# Side-chain recognition between a minibinder and prefoldin subunit alpha

The target, prefoldin subunit alpha from the TACK group of archaea: MRKFDRKEIEEEVGRLYAQITTLNSIADALKEQGEIIQRQLIDLQLALETLNEISKMEKNHKVILPLGSQIMIDAILVDNEYAYVNVGSNVIIKKSNKDVREMLEKRMEVLQKQQIEIQQKLTETLSGIEYLQNQLNTLIQQLREKGTQG

The starting minibinder, 66 residues long: SEKRVSAEELEKIFSALLEKYKDLSQQFVIFISLPYSRLASEKGPPASEVEAVVKKIERRGELLSQ

The site combines a target helix, where nonpolar Ile42, Leu46 and Ile54 mix with acidic Glu49 and Glu53, and strands bearing Val63, Ile64, Pro66 and Met72. The binder's second helix reaches both regions, its third meets the target helix, and its first touches Met72. All effects on binding described here, like the structures, are predicted by computation, not measured.

Each variant is compared with the baseline, the best design up to that point, beginning with the starting sequence.

## 1. Lys56Asn

Swapping Lys56 of the binder's third helix for asparagine leaves the modelled interaction about the same. The lysine forms a salt bridge with target Glu53 but also lies near the target's own Lys56, while asparagine only grazes target Glu49. Losing an attraction and a repulsion together may even out. The baseline keeps lysine.

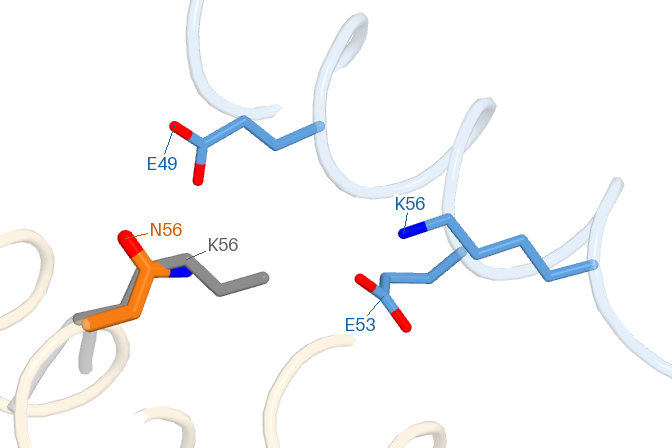
Lys56Asn near target Glu49, Glu53 and Lys56, with the old side chain gray, the new one orange and target residues blue. In every panel, a dashed line is a polar contact in that particular model; the text counts only contacts that most of the models share.

## 2. Leu64Phe

Leu64Phe, near the binder's C-terminus, makes no appreciable difference to the modelled interaction. Leucine rests against target Ile42, and the larger ring reaches Leu46 as well. The wider nonpolar contact brings no evident benefit, so leucine stays.

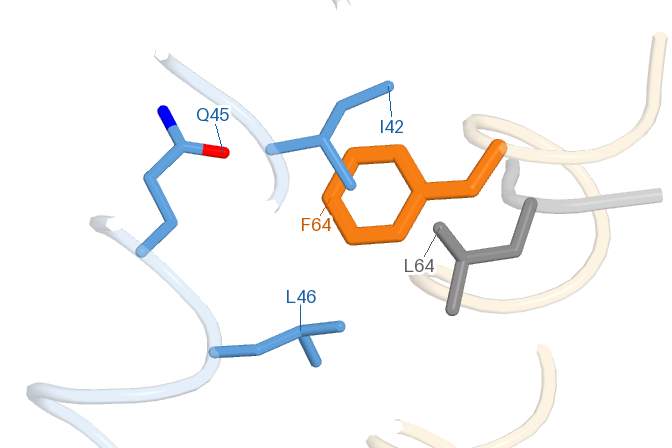
Leu64Phe beside target Ile42, Gln45 and Leu46.

## 3. Gln26Pro

With Gln26Pro in the binder's second helix, the modelled interaction holds steady. Glutamine brushes target Pro66, Leu67 and Gly68, whereas proline settles against Pro66. Elsewhere, gains and losses may cancel: binder Phe31 reaches target Thr50, for example, but binder Gln27 loses its hydrogen bond to the backbone of target Asp43. The swap is not kept.

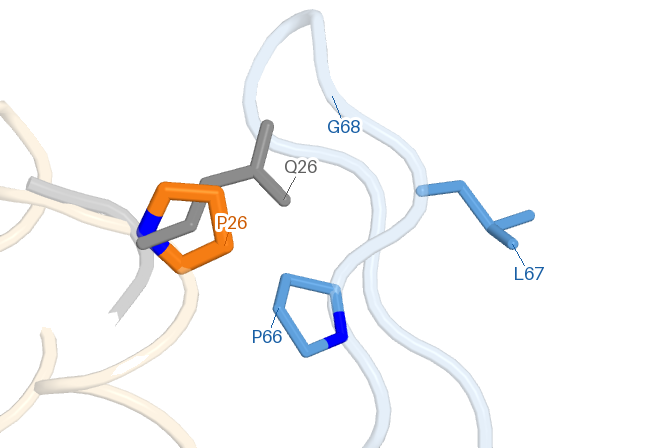
Gln26Pro with target Pro66, Leu67 and Gly68.

## 4. Ser37Thr

Ser37Thr, farther along the second helix, leaves the modelled interaction essentially unchanged. Serine touches target Val63 and hydrogen-bonds to the backbone of Ile64. Threonine bonds instead to target His61 and the backbone of Lys62, apparently trading one polar attachment for a comparable one. Serine remains in the baseline.

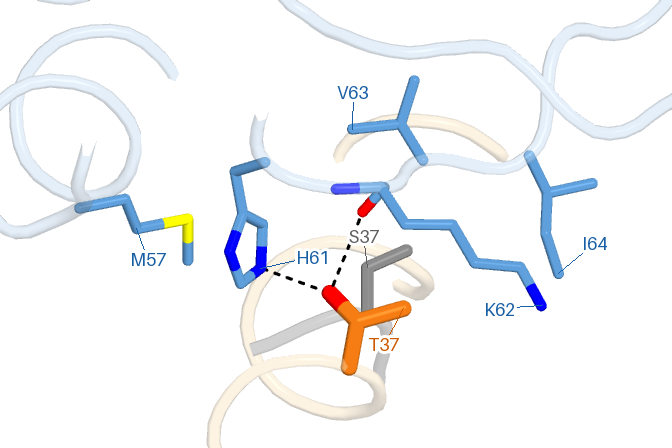
Ser37Thr among target Met57, His61, Lys62, Val63 and Ile64.

## 5. Arg60Phe

Arg60Phe, in the binder's third helix, makes the modelled interaction much stronger and becomes the baseline. Arginine offers a hydrogen bond to target Gln45 and a salt bridge to Glu49. Phenylalanine gives up those bonds but lies against both residues and extends to Ile42 and Leu46. Covering this nonpolar patch is probably worth more than polar pairings that must compete with water.

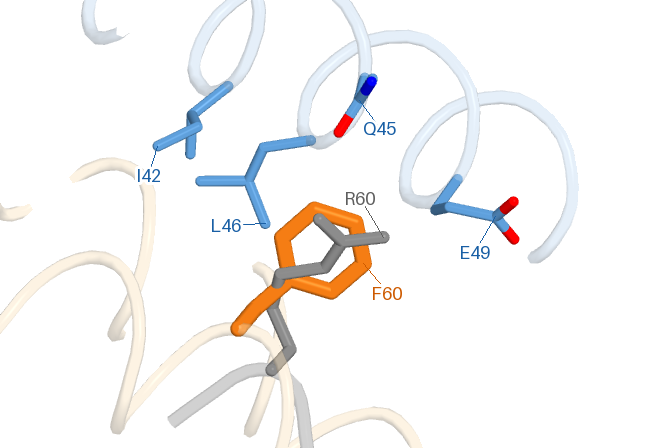
Arg60Phe facing target Ile42, Gln45, Leu46 and Glu49.

## 6. Val29Met

After Val29Met in the second helix, the modelled interaction gets stronger. Both side chains contact target Pro66, although the longer, flexible methionine may fit its ring better. Nearby, binder Ser33 now touches Pro66 too, and binder Gln26 gains a hydrogen bond to the backbone of target Gly68. The swap is carried forward alongside Phe60.

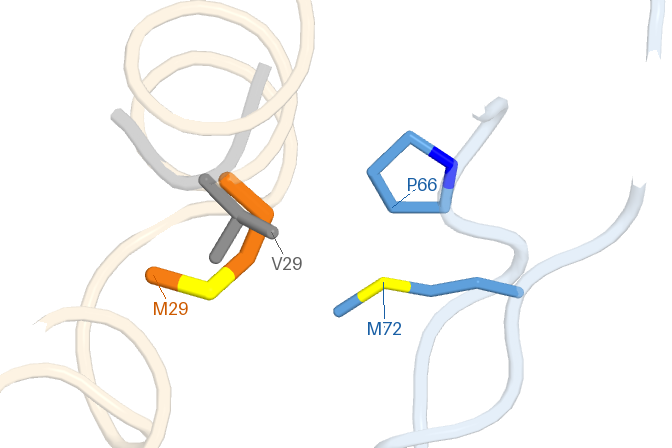
Val29Met near target Pro66 and Met72.

## 7. Ile30Val

Ile30Val, at the next binder position, has little effect on the modelled interaction. Both branched side chains sit against target Pro66, suggesting that isoleucine's extra carbon is dispensable. The baseline retains isoleucine.

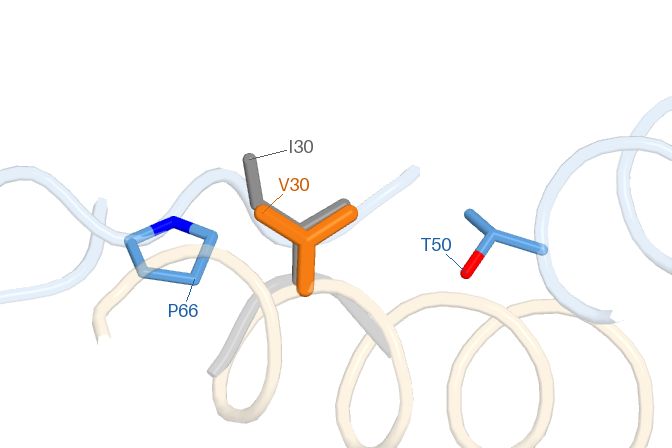
Ile30Val with target Thr50 and Pro66.

## 8. Lys22Asn

Lys22Asn, in the loop between the binder's first two helices, makes the modelled interaction much weaker. Lysine leans on target Gln70, but the variant cannot be placed reliably on the target. That modest contact hardly explains so large an effect, and an altered loop shape is only a possibility. Lysine stays.

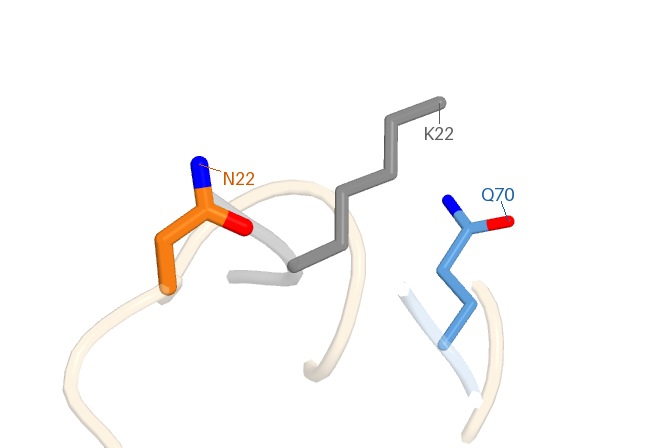
Lys22Asn and target Gln70.

## 9. Ser37Arg

With Ser37Arg, the modelled interaction weakens sharply. Arginine lies along target Lys62, Val63 and Ile64 and forms a salt bridge with Asp74. However, it gives up the hydrogen bond to the Ile64 backbone and brings positive charge close to Lys62, while binder Gln26 and Ser41 lose hydrogen bonds to target Gly68 and His61, respectively. These costs appear to outweigh the new ion pair, and the swap is dropped.

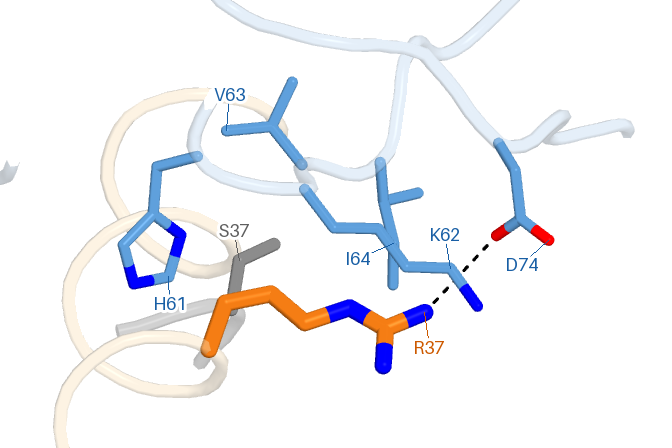
Ser37Arg among target His61, Lys62, Val63, Ile64 and Asp74.

## 10. Leu34Ala

Leu34Ala, in the second helix, greatly weakens the modelled interaction. Leucine spans target Ile54, Met57 and Val63, linking helix and strand, whereas alanine reaches only Met57. The binder shifts, gaining hydrogen bonds through its Gln27 but losing those from its Gln26. Leucine's bulk probably helps seat the whole helix, and the baseline keeps it.

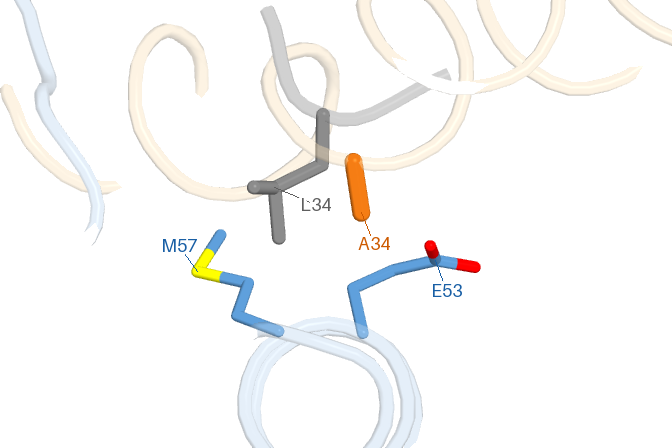
Leu34Ala near target Glu53 and Met57, with the old binder overlaid on the new pose.

## 11. Phe60Asn

Phe60Asn leaves the modelled interaction far weaker and is set aside. The ring covers target Ile42, Gln45, Leu46 and Glu49, but with asparagine no dependable bound arrangement emerges. A small polar amide is presumably a poor partner for the nonpolar part of this surface.

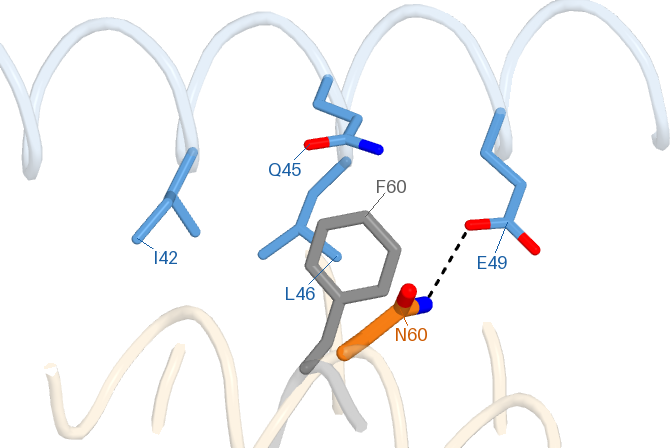
Phe60Asn with target Ile42, Gln45, Leu46 and Glu49.

## 12. Ser37Thr

Ser37Thr, now on a baseline containing Met29 and Phe60, makes the modelled interaction weaker. Threonine touches target Val63 and Ile64 but lacks serine's hydrogen bond to the backbone. Unlike in variant 4, it finds no replacement bonds, which may explain why the same swap fares differently. Serine is retained.

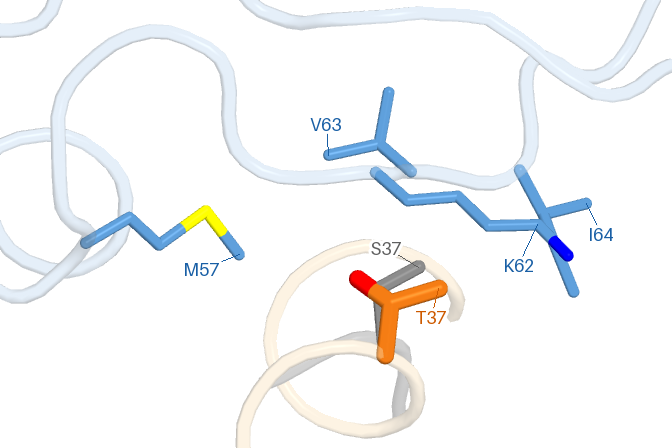
Ser37Thr beside target Met57, Lys62, Val63 and Ile64.

## 13. Phe60Val

With Phe60Val, the modelled interaction gets much weaker. Valine only skims target Ile42 and Leu46 and loses the ring's contact with Gln45 and Glu49. Binder Phe31 also parts from target Thr50. Nonpolar character alone seems insufficient without reach and breadth, and phenylalanine stays.

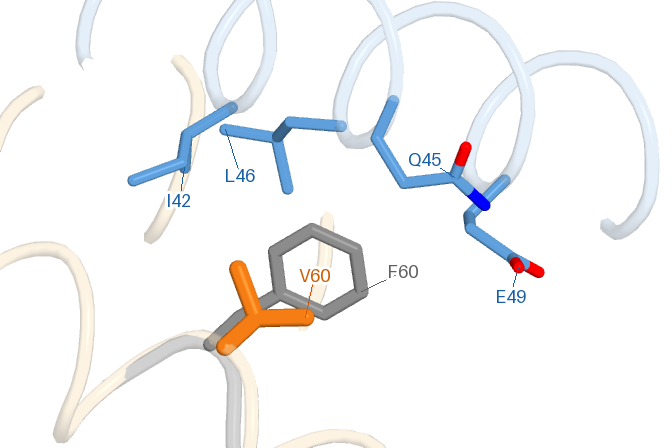
Phe60Val facing target Ile42, Gln45, Leu46 and Glu49.

## 14. Lys56Thr

Lys56Thr produces no clear change in the modelled interaction. In this baseline, binder Lys56 forms a salt bridge with target Glu49, while threonine makes no lasting contact with the target. As in variant 1, the lysine's ion pairing appears to add little overall. The swap is not adopted.

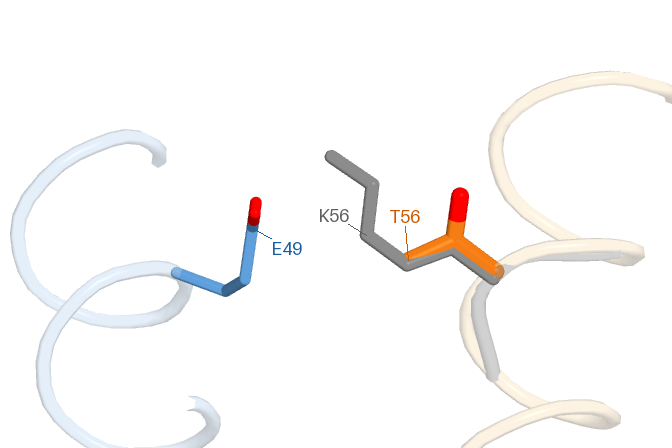
Lys56Thr near target Glu49.

## 15. Arg38Trp

Arg38Trp, in the second helix, weakens the modelled interaction severely. Arginine pairs with target Glu53 and lies against target Lys56 and Met57, despite the lysine's like charge. The tryptophan variant has no trustworthy placement, so the cause is uncertain: the lost salt bridge and the rigid, bulky ring could both matter. Arginine remains.

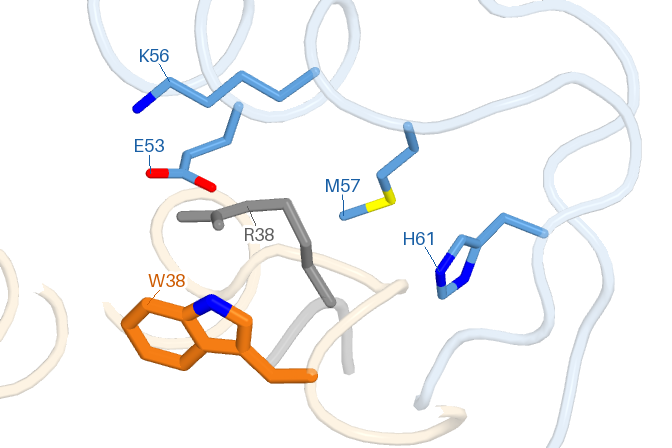
Arg38Trp overlaid on the earlier design's pose, with target Glu53, Lys56, Met57 and His61.

## 16. Pro35Ser

Pro35Ser, within the second helix, makes the modelled interaction stronger and is kept. Both residues touch target Glu53, but serine restores the backbone amide hydrogen that proline lacks, which may let the helix settle. Binder Ser37 gains a backbone hydrogen bond to target His61, and binder Arg38 fits more closely against target Glu53. Some contacts lapse, including the bond from binder Gln26 to target Gly68.

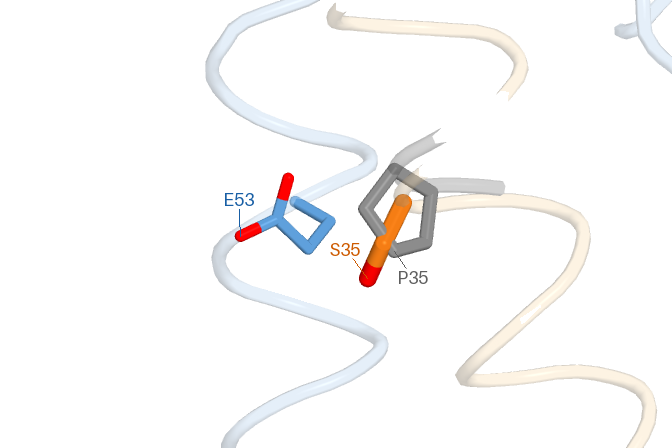
Pro35Ser beside target Glu53.

## What the target asks of a binder

The best design carries Val29Met/Pro35Ser/Arg60Phe, and its modelled interaction is much stronger than that of the starting design: SEKRVSAEELEKIFSALLEKYKDLSQQFMIFISLSYSRLASEKGPPASEVEAVVKKIERFGELLSQ

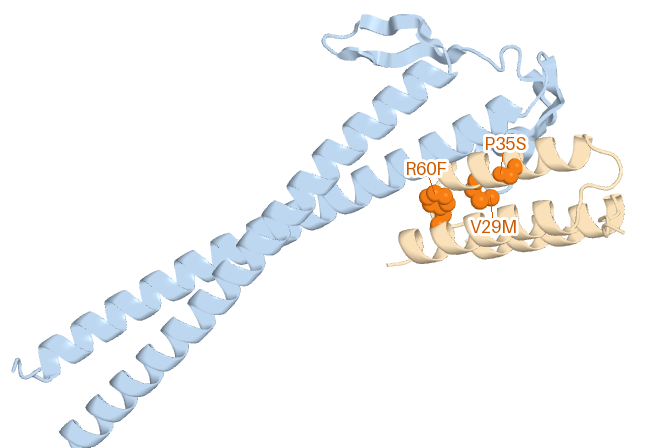
The final complex, with the target pale blue, the binder pale orange and side chains that differ from the start as orange spheres.

The predictions favor substantial nonpolar side chains at binder positions 60 and 34: a broad aromatic ring over the target helix around Leu46, and leucine against target Ile54 and Val63. Around target Pro66, methionine is preferred to valine at binder position 29, while position 30 accepts isoleucine or valine.

The favored polar residues on the binder are a small Ser37 bonded to the target's strand backbone, Arg38 paired with target Glu53, and serine in place of proline at 35. Binder Lys22 is also worth preserving, although its role is unclear. Binder positions 26, 56 and 64 tolerate the swaps tried.

The predictions argue against shrinking binder residues 34 or 60, putting a long, positive side chain beside target Lys62, or surrendering the hydrogen bond from binder position 37 without a replacement.